Antibody Fv mutations against an Archangiaceae fibronectin type III domain protein

The Fv covered a patch of strands and adjoining loops on its target, a fibronectin type III domain protein from Archangiaceae. The strands offered several polar side chains, while the loops carried leucines and phenylalanines.

Target: MDNLGPTVAITSPANGSSVFLSTAIQATAADNNAVTQVVFYDGATVIGTDTSAPYSLNWSTLFVSKGQHTLTARATDSAGNVTTSAPVVVTVH

Starting Fv: VH: QVQLVQSGAEVRKPGASTKVSCKASGYTITDYPMHWVRQAPGQGLEWMGIILRGDGGTTYAQKLQGRVTMTRDTSTSTVYMELSSLRSEDTAVYYCARMDKGDNYQDVYLAYWGQGTLVTVSS VL: QSVLTQPSSVSGTPGQRVTISCSGSSSNMGRLSINWYQQLPGTAPKLLIYGNNNRASGVPDRFSGSKSGTSASLAISGLQSEDEADYYCAAWDNSANRFVFGGGTKLTVL

The patch included target Phe20 to Ser22, Thr45 to Ile47, and the strand from Ser56 to Ser60 leading into the Leu62 to Lys66 loop. Binder residues are marked HC (heavy chain) or LC (light chain) and numbered sequentially along each chain; unmarked residues are the target's. All structures and binding changes were computed, and none was measured. Each design was made from the best so far, called the parent.

1. HC Gly57Tyr (CDR-H2) was paired with LC Asn94Val (CDR-L3). The glycine had no steady contact; the asparagine hydrogen-bonded to Ser22 and the Asn58 backbone and touched Ser60. The pair was predicted to leave the interaction about the same, so the parent stayed. The tyrosine reached Phe20, while the valine kept only a contact with Asn58, so a gain may have offset a loss.

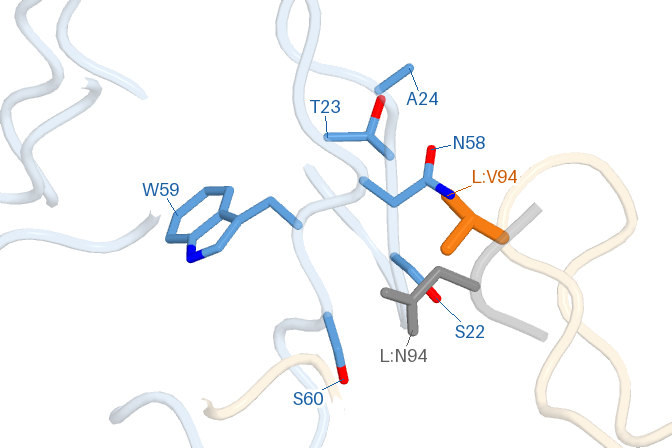
LC Asn94Val near Ser22, Asn58 and Ser60, with the old side chain gray, the new one orange and target residues blue. Dashes in these pictures mark polar contacts in a single prediction; the text goes by what most predictions agree on, which may be fewer bonds.

2. HC Tyr32Phe (CDR-H1) and HC Lys101Gln (CDR-H3) changed two residues lying against Phe63. Predicted binding was essentially flat, and neither was kept. The glutamine still met Phe63, but the phenylalanine only grazed it. The positive charge at HC 101 therefore seemed dispensable.

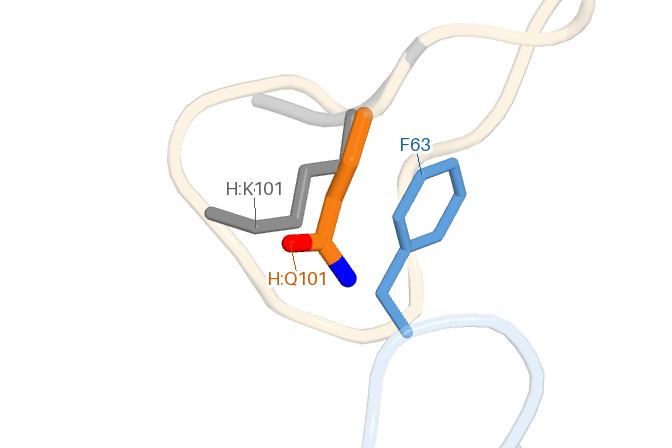
HC Lys101Gln beside Phe63.

3. HC Lys101Ser shortened that same neighbour of Phe63, and LC Arg31Lys (CDR-L1) replaced an arginine hydrogen-bonded to the side chain and backbone of Ser56. This form performed better than the parent in the model and replaced it. The serine still touched Phe63, and the lysine kept the side-chain bond. HC Tyr105 gained Phe63 but lost Ile47, HC Gln106 moved its hydrogen bond from the Asn58 backbone to that of Ser60, and HC Asp55 lost its salt bridge to Lys66. The smaller serine may have let CDR-H3 settle differently, though neither mutation was tested alone.

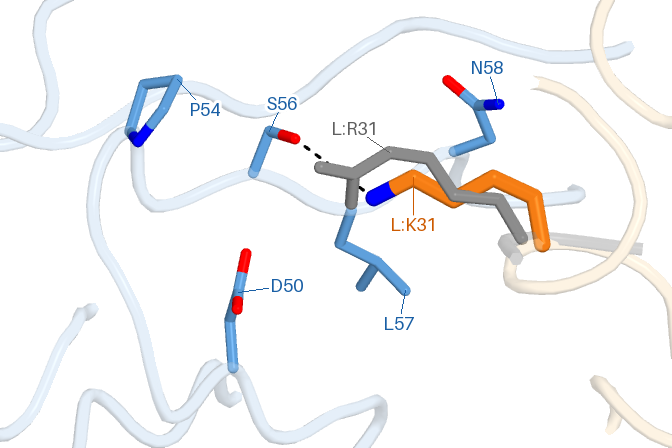
LC Arg31Lys near Asp50, Ser56 and Asn58.

4. HC Met99Asn and HC Ser101Met both fell in CDR-H3, where the methionine rested on Leu62 and Phe63 and the serine on Phe63. The variant was predicted to perform far worse than the parent and was dropped. HC Met101 retained Phe63, but HC Asn99 scarcely reached either residue, and HC Val108 shifted from Phe63 to Leu62. A short polar amide was probably poor cover for two hydrophobic side chains.

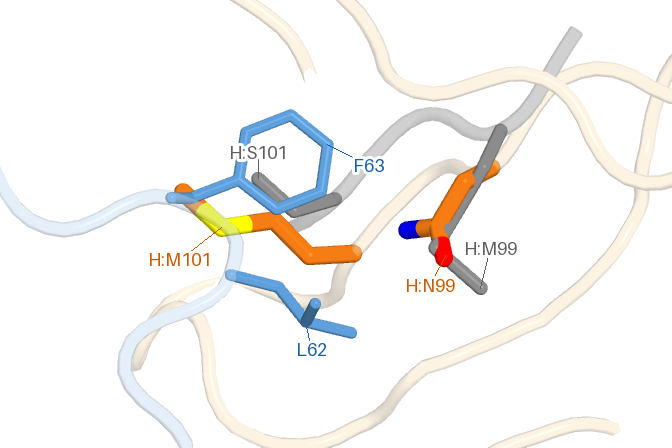
HC Met99Asn and HC Ser101Met beside Leu62 and Phe63.

5. HC Met34Ile (CDR-H1) came with LC Asn97Ile (CDR-L3). The methionine made no consistent contact; the asparagine touched Leu21 and hydrogen-bonded to Ser22. The pair was computed to benefit binding and was carried forward. LC Ile97 kept Leu21 without the hydrogen bond, HC Ile34 stayed off the target, and the HC Asp55 salt bridge returned. Isoleucine plausibly suited the nonpolar Leu21 better, although an indirect effect of HC Ile34 remained possible.

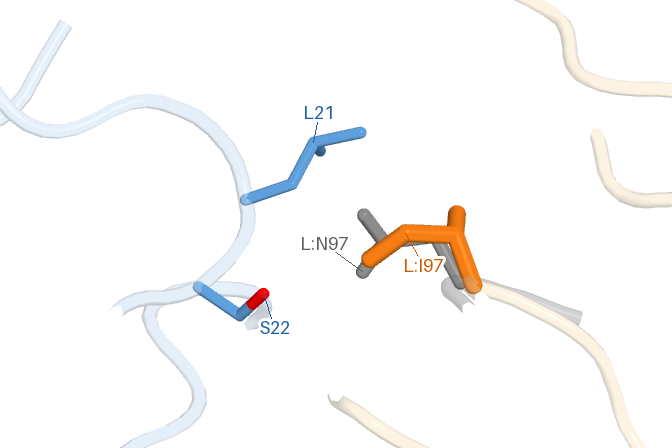
LC Asn97Ile beside Leu21 and Ser22.

6. HC Asp55Tyr (CDR-H2) replaced the partner of Lys66, and HC Asn104Ala (CDR-H3) a residue that brushed Thr45, Val46 and Ile47. Together they greatly weakened the modelled interaction and were discarded. The tyrosine only skimmed Lys66, the alanine brushed Thr45 and Val46, and HC Gln106 lost Ile47. Losing the charge pair may have mattered, but design 3 had improved without that bridge, so this explanation was incomplete.

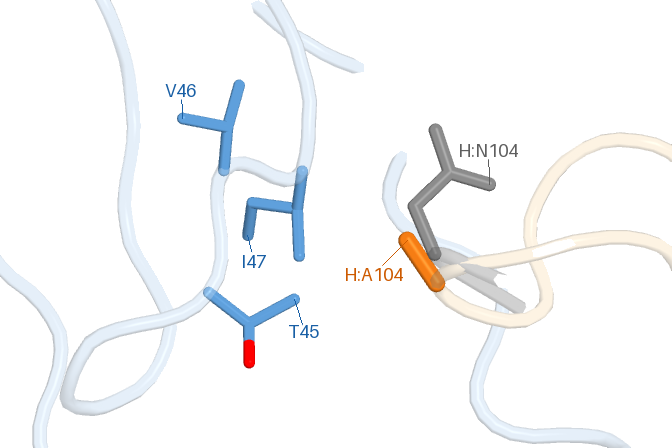
HC Asn104Ala beside Thr45, Val46 and Ile47.

7. HC Asp100Phe and HC Tyr105Asp altered CDR-H3, where the aspartate grazed Phe63 and the tyrosine lay against Phe63 and Val64. Predicted binding was sharply down, and the parent stood. The Fv could not be placed reliably, leaving its contacts unknown. Exchanging an aromatic ring for a charge beside the hydrophobic loop was one plausible cause.

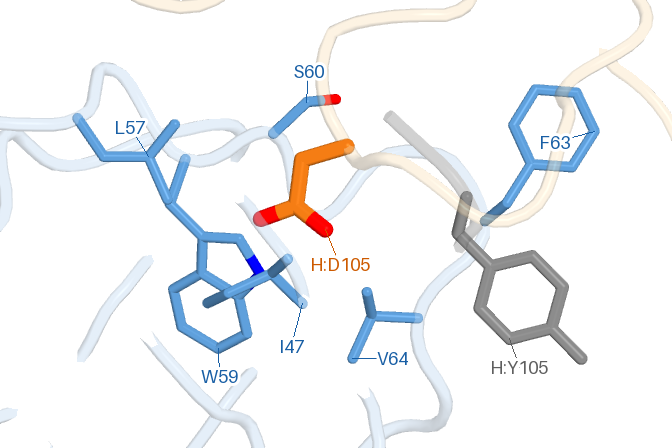
HC Tyr105Asp laid onto the parent's pose, near Ile47, Phe63 and Val64.

8. HC Ser101Asn was combined with LC Lys31Asn. The serine touched Phe63; in this parent the lysine formed a salt bridge with Asp50 and hydrogen bonds with Ser56. The resulting form fared far worse in the prediction and was set aside. HC Asn101 still met Phe63, but LC Asn31 merely brushed Asn58, and HC Gln106 lost Ile47. At LC 31, asparagine lacked the charge for Asp50 and was probably too short for Ser56.

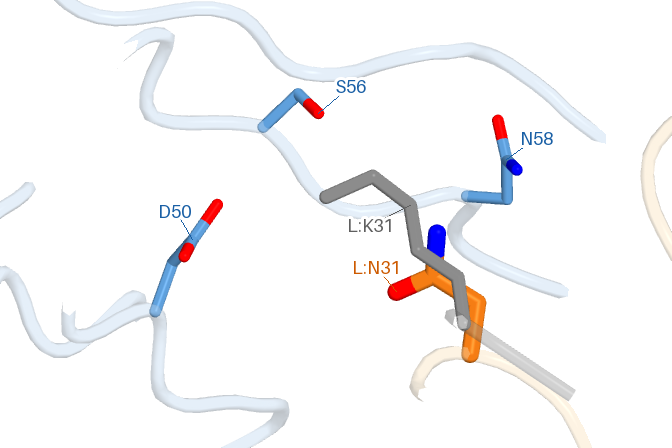
LC Lys31Asn near Asp50, Ser56 and Asn58.

9. HC Met99Gln changed the residue covering Leu62 and Phe63, while LC Lys31Arg restored the starting residue opposite Asp50 and Ser56. The variant's computed performance was far below the parent's, and it was not kept. No dependable binding geometry emerged. Since the starting Fv had accommodated arginine, the polar glutamine was the likelier cause.

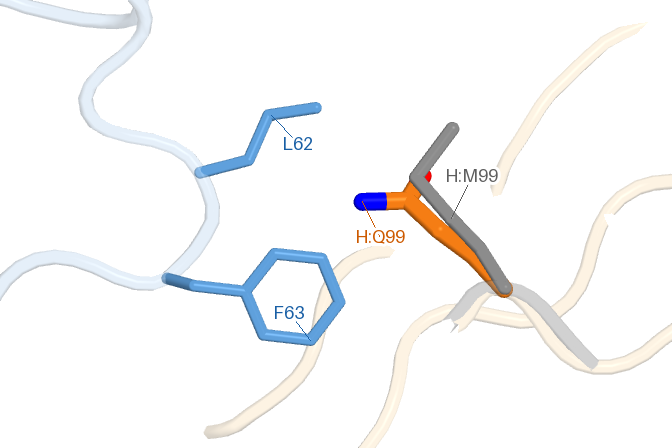
HC Met99Gln laid onto the parent's pose, beside Leu62 and Phe63.

10. HC Gln106Phe (CDR-H3) accompanied LC Asn94His. The glutamine contacted Ile47, Trp59 and Ser60 and bonded to the Ser60 backbone; the asparagine bonded to Ser22 and the Asn58 backbone. The pair was predicted to be strongly detrimental to binding and was rejected. The phenylalanine touched only Asn58, and the histidine bonded to Ser60 instead. Hydrogen bonds from HC Arg53 to Val64 and from LC Lys31 to the Ser56 side chain also disappeared. The rings may have fitted this polar strand poorly.

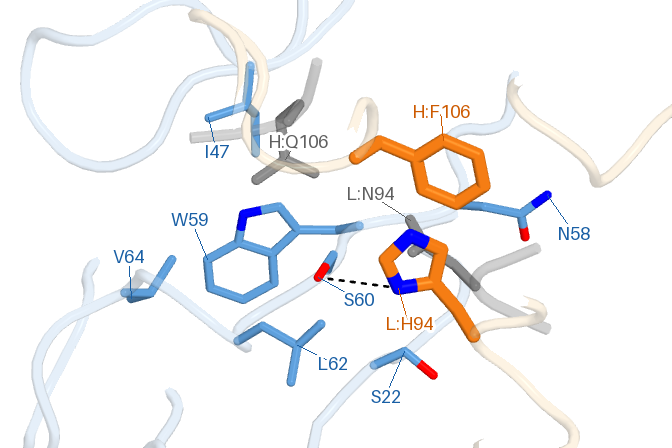
LC Asn94His and HC Gln106Phe near Ser22, Ile47, Asn58 and Ser60.

11. HC Gly57Tyr and LC Asn94Val recurred on the current parent. The glycine still lacked a steady contact, and the asparagine engaged Ser22, Asn58 and Ser60. The pair strengthened the predicted interaction, and this design became the parent. The tyrosine again reached Phe20, while HC Leu52 moved from Leu21 to Leu62. Unlike in design 1, the valine kept its backbone hydrogen bond to Ser22 and touched both Asn58 and Ser60. The intervening mutations may have allowed the aromatic contact to be added at less cost.

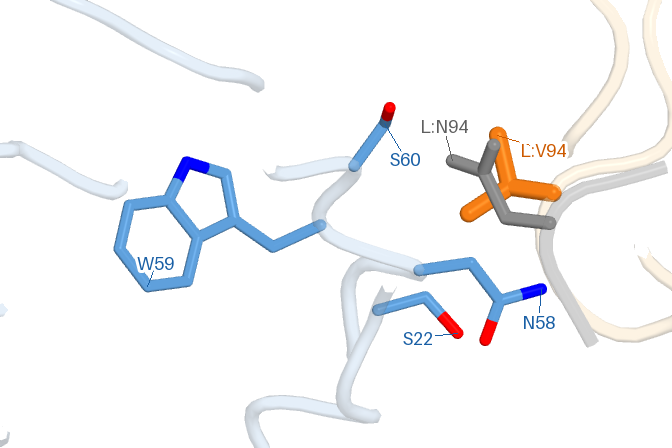
LC Asn94Val near Ser22, Asn58, Trp59 and Ser60.

12. HC Arg53Tyr (CDR-H2) was joined by HC Met99Val. The arginine leaned on Phe63 and hydrogen-bonded to the backbone of Leu62, Phe63 and Val64; the methionine covered Leu62 and Phe63. Computed binding fell steeply, so the parent was retained. The model found no trustworthy placement. Tyrosine presumably could not reproduce arginine's array of hydrogen-bond donors, and valine may have lacked methionine's reach.

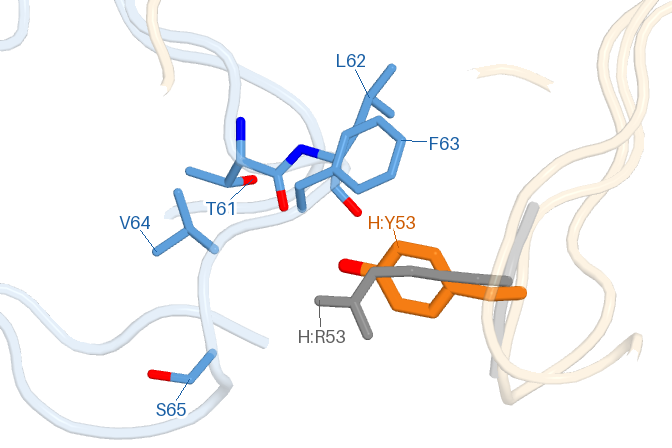
HC Arg53Tyr laid onto the parent's pose, beside Leu62, Phe63 and Val64.

13. HC Asp100Glu lengthened a residue at the fringe of Phe63, and HC Tyr105Pro replaced the ring against Phe63 and Val64. This form was predicted to perform worse than the parent and was dropped. The glutamate stayed peripheral, and the proline kept only Phe63. HC Tyr32 lost its contact with Phe63, and HC Arg53 its hydrogen bond to that residue. Proline's smaller surface and constrained backbone may have loosened the fit.

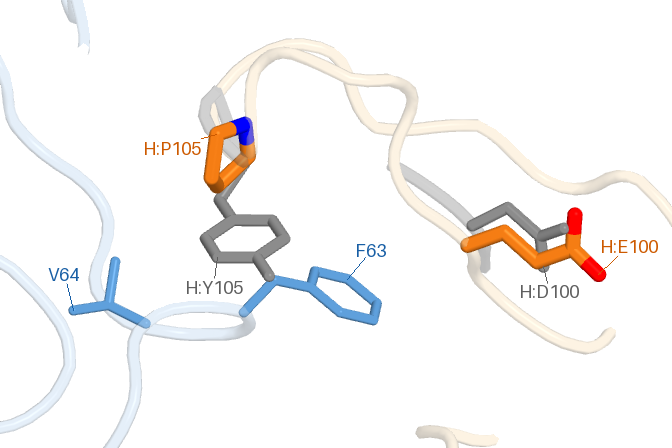
HC Tyr105Pro and HC Asp100Glu beside Phe63 and Val64.

14. HC Asn104Leu changed the residue skimming Thr45 to Ile47, and LC Ile97His the one resting on Leu21. In the model the variant performed far worse than the parent, which stayed. The pose shifted: the leucine touched Phe63 and bonded through its backbone to Ser60, while the histidine left Leu21 for Val19, Phe20 and Thr23. HC Leu52 lost Leu62, HC Gln106 lost Ile47, and LC Lys31 lost the Ser56 backbone. The new contacts apparently did not repay those displaced.

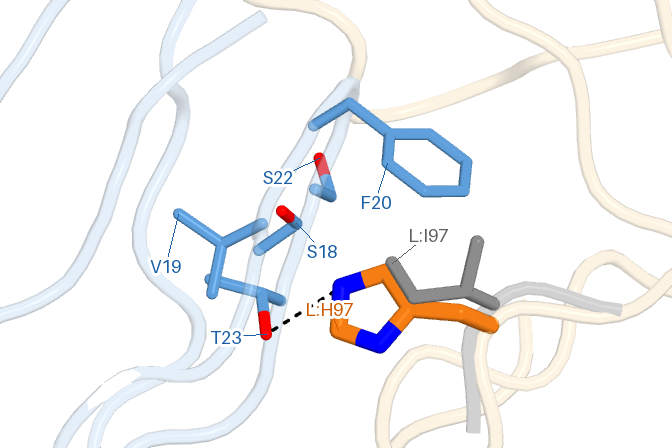
LC Ile97His near Val19, Phe20 and Thr23, with the parent laid onto the new pose.

15. HC Tyr105Phe removed the hydroxyl from the ring against Phe63 and Val64, and LC Ile97Ser shortened the partner of Leu21. The pair was expected to be highly detrimental to binding and was not adopted. The phenylalanine moved to Leu62, the serine only grazed Phe20, and LC Lys31 lost Asp50 and the Ser56 backbone. Uncovering Leu21, as in design 14, was a plausible cause, though the hydroxyl may also have mattered.

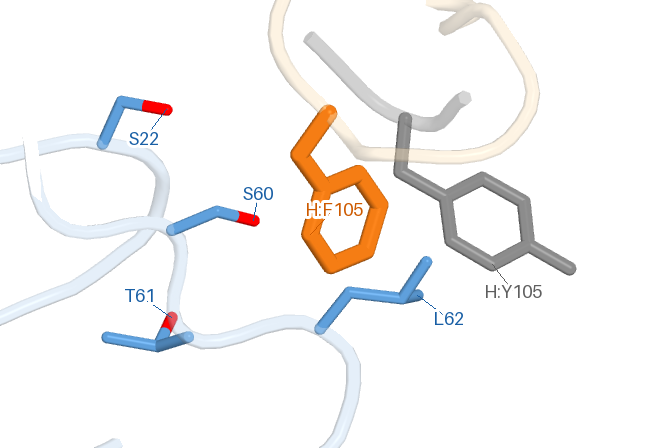
HC Tyr105Phe near Ser60 and Leu62, with the parent laid onto the new pose.

Design 11 was the best overall, with a confidently modelled interface and predicted binding far better than at the start. It carried HC Met34Ile, HC Gly57Tyr, HC Lys101Ser, LC Arg31Lys, LC Asn94Val and LC Asn97Ile.

Final Fv: VH: QVQLVQSGAEVRKPGASTKVSCKASGYTITDYPIHWVRQAPGQGLEWMGIILRGDGYTTYAQKLQGRVTMTRDTSTSTVYMELSSLRSEDTAVYYCARMDSGDNYQDVYLAYWGQGTLVTVSS VL: QSVLTQPSSVSGTPGQRVTISCSGSSSNMGKLSINWYQQLPGTAPKLLIYGNNNRASGVPDRFSGSKSGTSASLAISGLQSEDEADYYCAAWDVSAIRFVFGGGTKLTVL

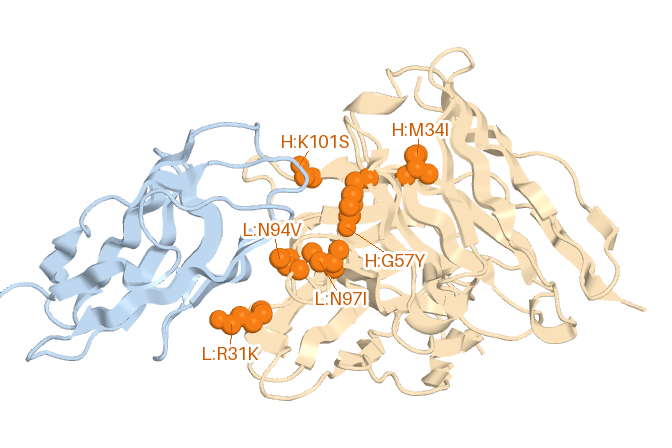
The final complex, with the target pale blue, the binder pale orange and side chains that differ from the start as orange spheres.

Because mutations came in pairs, preferences at single positions remained inferences. The predictions favored nonpolar cover for Leu62, Phe63 and Val64, with methionine at HC 99, tyrosine at HC 105 and a small serine nearby at HC 101, while HC Arg53 bonded to the loop's backbone. Along the strands, they favored glutamine at HC 106, lysine at LC 31 for Asp50 and Ser56, and valine at LC 94 when its backbone still reached Ser22. An aromatic HC 57 on Phe20, an aliphatic LC 97 on Leu21 and an acidic HC 55 near Lys66 completed the preferred interface. They disfavored designs with polar or shorter residues at HC 99, histidine or serine at LC 97, a short neutral LC 31, replacements for HC Tyr105, or aromatic rings at HC 53, HC 55 or HC 106.